Reading a mixed greasy and charged surface: a minibinder against tRNA-specific adenosine deaminase

The chemical problem here is a surface that asks for two things at once. Greasy and aromatic side chains sit close to acids, bases and histidines, so a binder has to bury nonpolar groups without stranding a charge. The target is a bacterial tRNA-specific adenosine deaminase, an enzyme that converts adenosine to inosine in tRNA, and the binder is a 74-residue minibinder. Everything said here about structure or binding comes out of a structure prediction model; none of it has been tested at the bench.

Target sequence: MNSLNPFDLAFTDPAHPFHVHHMETALVEAGTAAQEDEVPVGAVIIHPELGAIGQAHNMREQLKDPTAHAEMIALTQAATALKSWRLEKCILYVTLEPCPMCAGGIVQARVPMVVYGCTDPKAGACHTLYQIASDPRLNHRAEVVGGVLADRCSALLTDFFRRKRELGKK

Starting binder: DEEELEEKLREALKEMGISEERQERFIEDFREIVESARRNGSNGSIEEVFRGILYIARNFYNARPDDDDDDRRR

Folding the sequences together gives this model.
Amino acid sequence: MNSLNPFDLAFTDPAHPFHVHHMETALVEAGTAAQEDEVPVGAVIIHPELGAIGQAHNMREQLKDPTAHAEMIALTQAATALKSWRLEKCILYVTLEPCPMCAGGIVQARVPMVVYGCTDPKAGACHTLYQIASDPRLNHRAEVVGGVLADRCSALLTDFFRRKRELGKK
Amino acid sequence: DEEELEEKLREALKEMGISEERQERFIEDFREIVESARRNGSNGSIEEVFRGILYIARNFYNARPDDDDDDRRR
């Protein structure tokens, strides 16, 4: 047992440098989505032995696929890398709170921890509207950490939709 | 001291039964995150990175198989 430091951050603290580091990677993906005229949501899946085995952003418009959220694409990438549908050693980082579809995907993939940036008042399903990823009635419960780099994650979305409104008036 | 914490990290991972080959990924993660924290000016976070890596090794490296064979589901 390591010595205690009364000011140490718990691993579930959104300020923990491990989470900040990987959320910055997810933010880079979100920025790429914005450059591709997609809603700027990015996701990365970290495996303790293999590193980043899923790294994706929203592609709903490009793929013409209503389920092509950053999380869903990243989950498929990670499953392919592991040759398994079970992601039992992984942490999912995503810049926007997962919606009900993606929260369900997290449960189905047995992801033990999901870390999100900003909340989603319209569809958030890990905290805001529902708590699907951590619902004890399901056969898998993920640990949920929210608020990692929340202001930066939120600003990217706000800036994107402001620009879309301005261009759409032309 | 980053080098001192790396040595402590290797010792702890070894005590957990993680092979030297597998230890290298954890050490690479430690270095990358420490460099990221330094660019942000967060000196105290080096020890937090160390403890975070150990937490991952203890709690995620040996994650249990899924319990969906359990009869307690819908």
């Amino acid at each position: 047992m390591n010595s205690l430091n009364p000011f140490d951050l718990a691993f579930t603290d959104p300020a923990h440098p491990f989470h900040v580091h990987h959320m910055e990677t997810a933010l880079v993906e979100a920025g790429t989505a914005a450059q591709e005229d997609e809603v700027p949501v990015g996701a990365v899946i970290i495996h303790p032995e293999l590193g980043a085995i899923g790294q994706a952003h929203n592609m709903r418009e490009q793929l013409k696929d209503p389920t092509a959220h950053a999380e869903m694409i990243a989950l498929t990438q990670a499953a392919t890398a592991l040759k398994s549908w079970r992601l039992e050693k992984c942490i999912l980082y995503v810049t926007l709170e997962p919606c009900p579809m993606c929260a369900g995907g997290i449960v189905q993939a047995r992801v033990p921890m999901v870390v999100y940036g900003c909340t989603d008042p319209k569809a958030g399903a890990c905290h805001t509207l529902y708590q699907i990823a951590s619902d004890p009635r399901l056969n898998h419960r993920a640990e949920v950490v929210g608020g990692v780099l929340a202001d930066r994650c939120s600003a990217l979305l706000t800036d994107f939709f402001r620009r879309k409104r301005e261009l759409g008036k032309k | 001291d980053e080098e001192e914490l790396e040595e402590k990290l290797r010792e702890a991972l070894k005590e957990m039964g993680i092979s030297e080959e597998r230890q290298e990924r954890f050490i690479e993660d430690f270095r990358e995150i420490v460099e990221s924290a330094r660019r942000n000016g967060s000196n105290g976070s080096i020890e937090e990175v160390f403890r975070g890596i150990l937490y991952i090794a203890r709690n995620f490296y040996n994650a249990r198989p899924d319990d969906d064979d359990d009869d307690r589901r819908r």

On the target, Phe11, Pro17, Phe18, Pro48 and Ile91 form the greasy part of the site. Around them lie the acids Asp8, Glu24, Glu49 and Glu143, the bases Arg86, Lys89 and Arg110, and His16 and His21. The starting binder covers this with two helices. Helix 2 brings Ile33 to Pro17, Phe18 and His21, and Arg22 to Glu49. Helix 3 brings Ile56 to Phe11 and Phe18, and Phe60 to Ile91. An acidic tail reaches towards the target's arginines. Each variant below is built on the current lead, which at first is this starting design.

1. The first variant is a single swap in helix 3, glutamate 48 to glutamine. The old glutamate lies against the target's Pro17, while its backbone hydrogen-bonds to His16. Predicted binding is stronger, so glutamine 48 is carried forward. The backbone bond and the Pro17 contact both remain, and the side chain now also meets Leu9. A likely reason is that a neutral amide rests against nonpolar Leu9 and Pro17 at less cost than a charged carboxylate.

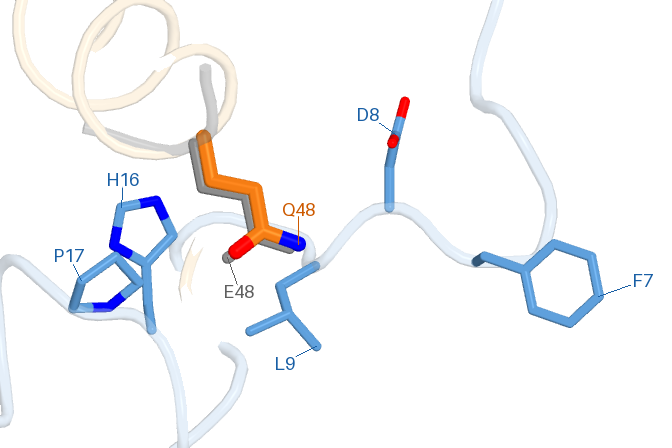
Glutamate 48 to glutamine on the binder, old side chain in gray and new one in orange, with the target's Phe7, Asp8, Leu9, His16 and Pro17 in blue. Throughout, dashed lines are the polar contacts of just the one model drawn; the text goes by what most predictions agree on, which may be fewer bonds.

2. Next come two swaps in helix 3, arginine 51 to histidine and arginine 58 to phenylalanine. Arginine 51 lies along the target's Asp8 and forms a salt bridge with it; arginine 58 has no lasting contact. Predicted binding is far weaker, and the current lead stays. The model no longer places the binder with confidence, so there are no new contacts to read. Histidine is shorter and less reliably charged than arginine, which may cost the Asp8 salt bridge, but the two swaps cannot be separated.

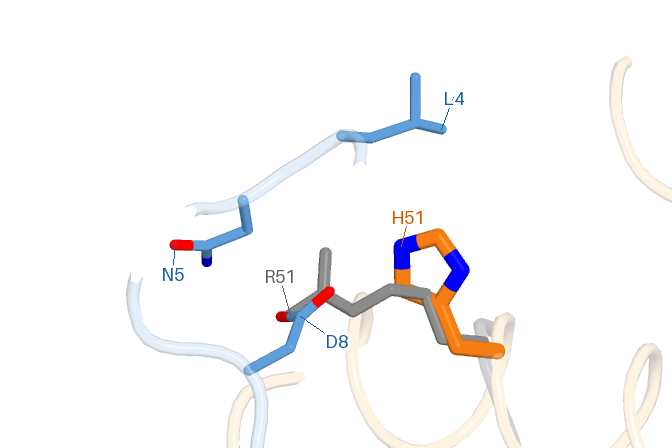
Arginine 51 to histidine on the binder, with the target's Leu4, Asn5 and Asp8.

3. This variant combines isoleucine 56 to lysine, tyrosine 61 to lysine and aspartate 67 to asparagine. Isoleucine 56 sits against the target's Phe11 and Phe18, tyrosine 61 contacts and hydrogen-bonds to Glu49, and aspartate 67 only grazes Asn139. The result is far weaker predicted binding, and none of the three is kept. Again the model finds no placement it trusts. Lysine's charge is a poor match for the two phenylalanines beside position 56, which probably contributes, though the share of each swap is unknown.

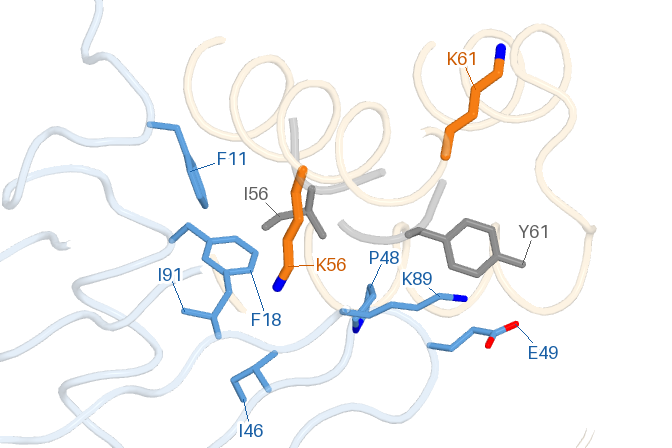
Isoleucine 56 to lysine and tyrosine 61 to lysine, laid onto the earlier design's pose, with the target's Phe11, Phe18, Ile46, Pro48, Glu49, Lys89 and Ile91.

4. Two more helix 3 positions change together: glycine 52 to tyrosine and tyrosine 55 to isoleucine. Glycine 52 lightly brushes the target's Phe11 and His16, and tyrosine 55 rests on Phe11. Predicted binding drops a long way, so the current lead is unchanged. With no trustworthy pose, the new side chains cannot be read. Tyrosine is far bulkier than glycine and may crowd a close approach, but the loss of the ring at 55 could matter just as much.

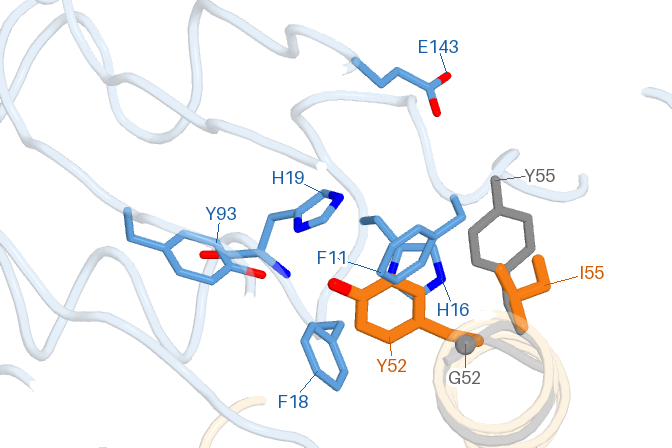
Glycine 52 to tyrosine and tyrosine 55 to isoleucine, laid onto the earlier design's pose, with the target's Phe11, His16, Phe18, His19, Tyr93 and Glu143.

5. Attention moves to the acidic tail, with aspartate 68 to glutamate and aspartate 71 to arginine. Aspartate 68 makes slight contact with the target's Arg86; aspartate 71 forms a salt bridge with Arg86 and lies against Trp85. Predicted binding is essentially unchanged, and the swaps are not adopted. Neither new side chain holds a steady contact. Since those tail contacts vanish at no visible cost, they probably contribute little in this model.

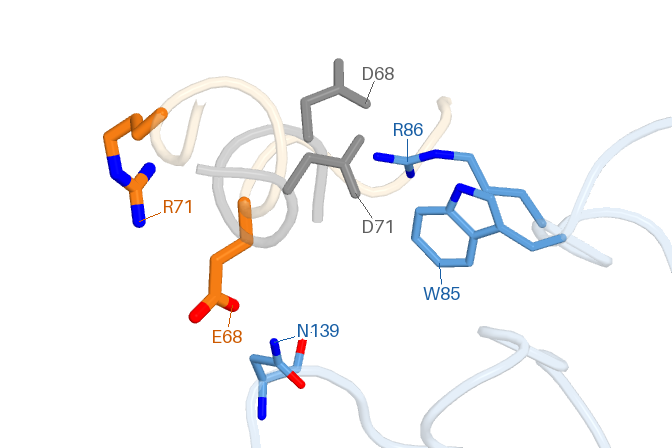
Aspartate 68 to glutamate and aspartate 71 to arginine on the binder, with the target's Trp85, Arg86 and Asn139.

6. Three scattered swaps follow: glutamate 32 to leucine, isoleucine 53 to valine and arginine 74 to threonine. Glutamate 32 just reaches the target's His21, isoleucine 53 sits on Phe18, and arginine 74 skims Gln108. Predicted binding is far weaker, and all three are dropped. The pose is lost, so contacts cannot assign the blame. Leucine at 32 does give up a polar, charged group beside a histidine, which is one plausible cost.

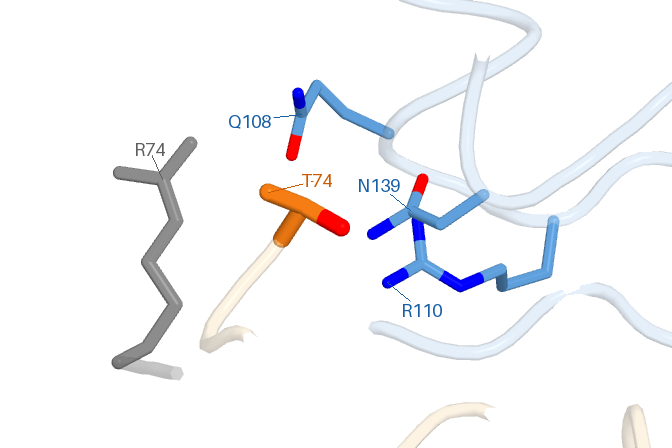
Arginine 74 to threonine, laid onto the earlier design's pose, with the target's Gln108, Arg110 and Asn139.

7. Here a loop residue changes alone, serine 42 to valine. The serine has no steady contact with the target. Predicted binding is weaker, though not drastically, and serine stays. Valine touches nothing on the target either, so the interface does not explain the loss. An effect on the binder's own loop is possible, but that is a guess.

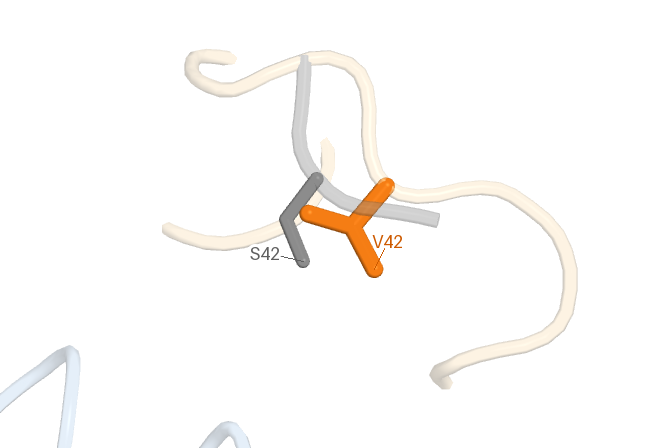
Serine 42 to valine on the binder, with no target residue close enough to be drawn.

8. This variant pairs asparagine 40 to arginine, in helix 2, with arginine 51 to glutamine, in helix 3. Asparagine 40 hydrogen-bonds to the target's Glu24, and arginine 51 has its salt bridge with Asp8. Predicted binding is stronger, and both swaps enter the current lead. Arginine 40 now forms a salt bridge with Glu24 and lies against Val20, while glutamine 51 leaves Asp8 and contacts Phe7. Elsewhere, the binder's Asp69 gains a salt bridge with Arg110. Placing a positive charge beside Glu24 is a sensible explanation, but the pair was not split.

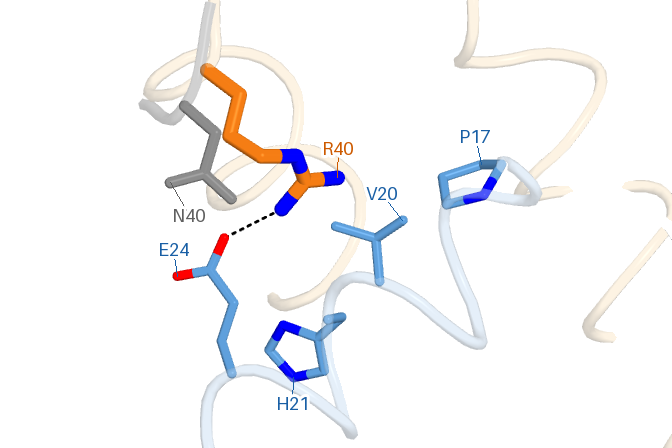
Asparagine 40 to arginine on the binder, with the target's Pro17, Val20, His21 and Glu24.

9. Tyrosine 55 to isoleucine returns, this time alone. In the current lead the tyrosine lies against the target's Asp8 and Phe11. Predicted binding is far weaker, so tyrosine stays. The model again loses a reliable pose. Isoleucine is greasy enough for Phe11 but lacks both the aromatic ring and the polar hydroxyl, and that loss is the likely problem.

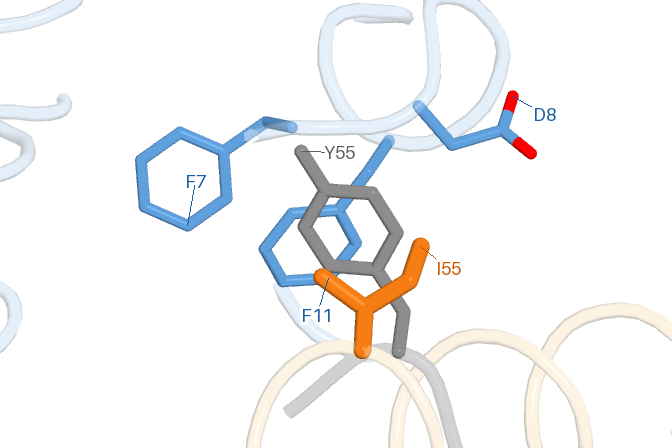
Tyrosine 55 to isoleucine on the binder, with the target's Phe7, Asp8 and Phe11.

10. The next single swap is glutamine 51 to methionine. Glutamine 51 rests on the target's Phe7. The outcome is far weaker predicted binding, and glutamine is retained. Methionine keeps no steady contact, and the binder's Pro65 also loses Glu88. Methionine might have been expected to suit a phenylalanine, so these small contact losses do not really explain so large a drop.

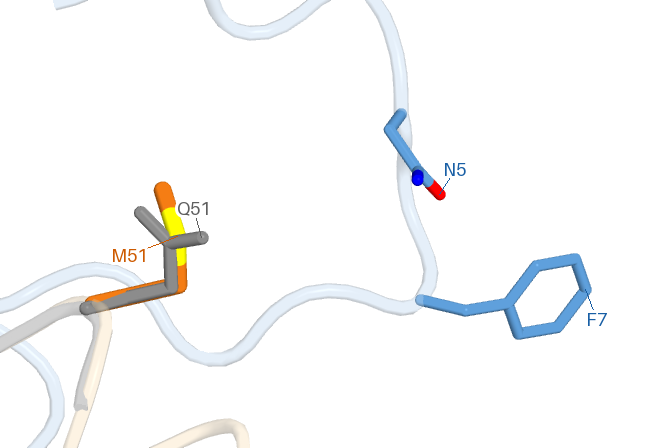
Glutamine 51 to methionine on the binder, with the target's Asn5 and Phe7.

11. Isoleucine 33 to alanine is combined with glutamine 51 to glutamate. Isoleucine 33 fits against the target's Pro17, Phe18 and His21; glutamine 51 contacts Phe7. Predicted binding is far weaker, and the current lead holds. No dependable pose remains. Alanine fills much less space than isoleucine, so lost greasy contact at 33 is a reasonable suspect, with the added charge at 51 not ruled out.

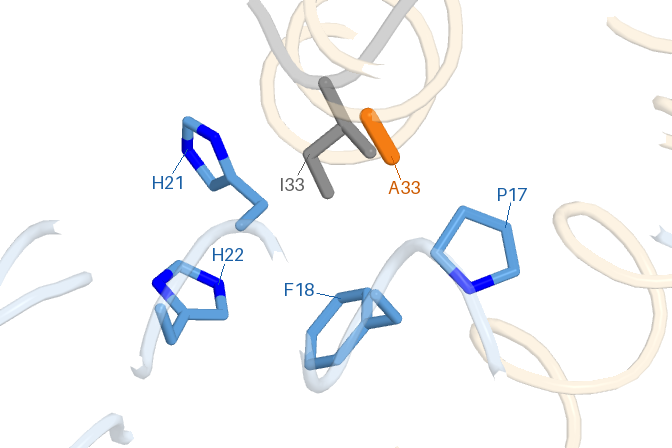
Isoleucine 33 to alanine on the binder, with the target's Pro17, Phe18, His21 and His22.

12. Aspartate 29 to leucine, in helix 2, joins glycine 44 to asparagine, in the loop. Aspartate 29 has only a glancing contact with the target's Pro48, and glycine 44 has none. Predicted binding is stronger, and both swaps are carried forward. Leucine 29 now sits on Phe18 and Pro48, a natural home for a greasy side chain; asparagine 44 still touches nothing. The whole pose shifts. The binder's Glu32 gains a hydrogen bond to His21 and Tyr55 one to Glu143, while Arg40 loses its salt bridge with Glu24, Phe60 leaves Met113 and Pro65 leaves Glu88.

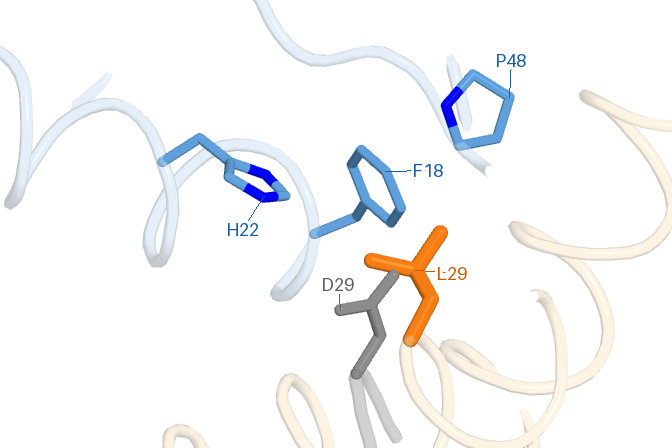
Aspartate 29 to leucine on the binder, with the target's Phe18, His22 and Pro48.

13. Arginine 39 to alanine is tried alone in helix 2. The arginine has no steady contact with the target. Predicted binding barely moves, and arginine is kept. Alanine makes no contact either, which fits a position that faces away from the interface.

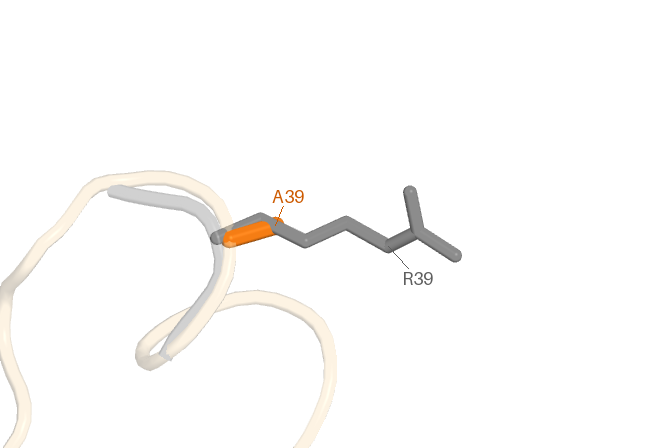
Arginine 39 to alanine on the binder, with no target residue close enough to be drawn.

14. Three swaps arrive together: alanine 12 to glutamine, alanine 57 to valine and asparagine 59 to arginine. None of the old residues has a steady contact with the target. Predicted binding is stronger, and all three join the current lead. Arginine 59 forms a salt bridge with Glu143, a clear match of opposite charges, while the new residues at 12 and 57 touch nothing. Nearby, Tyr55 now lies against Glu143, Ile33 reaches His22 and Gln48 contacts Leu9. In exchange, Gln51 loses Phe7, Ile53 loses Phe18 and Asp67 loses a salt bridge with Arg86. Arginine 59 is the likeliest contributor, not a proven one.

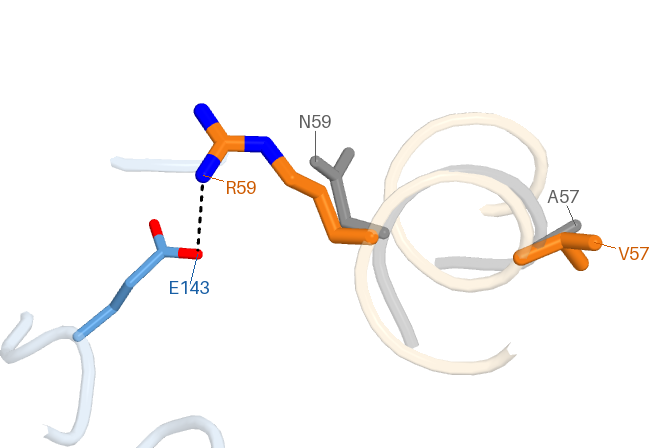
Asparagine 59 to arginine and alanine 57 to valine on the binder, with the target's Glu143.

15. This variant takes the binder's glutamate 24 to aspartate, isoleucine 33 to alanine and serine 42 to valine. Isoleucine 33 touches the target's Pro17, Phe18, His21 and His22; the other two have no steady contact. Predicted binding is far weaker, and nothing is adopted. This time the new contacts can be read: alanine 33 keeps Phe18 and His21 but loses Pro17 and His22. The binder's Glu32 also loses its hydrogen bond to His21, and Ser45 leaves Pro17. The smaller side chain at 33 probably matters, although valine 42 was already unfavorable alone.

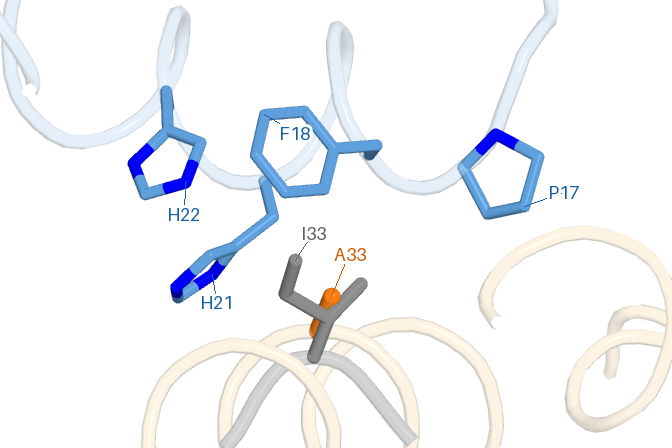
Isoleucine 33 to alanine on the binder, with the target's Pro17, Phe18, His21 and His22.

The best design overall is therefore the lead from variant 14. It differs from the start by glutamine 48, arginine 40, glutamine 51, leucine 29, asparagine 44, glutamine 12, valine 57 and arginine 59, and its predicted binding is far stronger than the starting design's.

Final binder: DEEELEEKLREQLKEMGISEERQERFIELFREIVESARRRGSNNSIEQVFQGILYIVRRFYNARPDDDDDDRRR

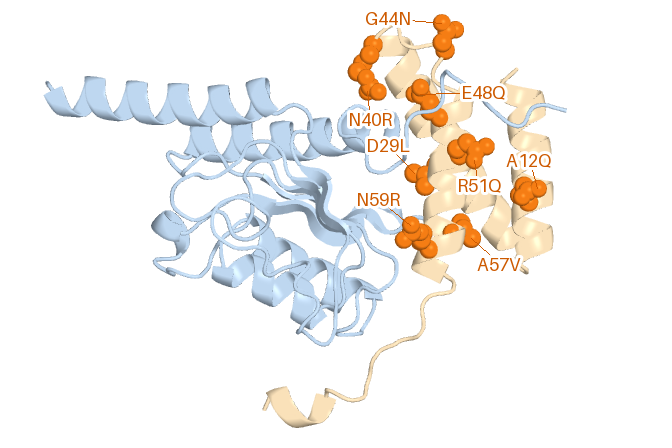
The whole final complex, with the target in pale blue, the binder in pale orange and the side chains that differ from the start as orange spheres.

What does this target want from a binder? The predictions favor greasy side chains at 29, 33, 56 and 60, facing Pro17, Phe18, Phe11, Pro48 and Ile91. Shrinking 33 to alanine, or charging 56 with lysine, appears only in much weaker variants, always in company. Position 55 wants tyrosine, since isoleucine fails there even alone. Position 48 favors neutral glutamine over glutamate.

Charge is best placed opposite its partner: Arg22 facing Glu49, and Arg59 facing Glu143. Arg40 also belongs to the best design, though there it leans on Val20 and no longer pairs with Glu24. At 51, glutamine is the safest choice; methionine alone is much worse, and histidine and glutamate fail in mixed variants. Keep serine at 42, even though contacts don't say why. Position 39 and the tail's 68 and 71 tolerate the changes tried, so they are poor places to look for gains.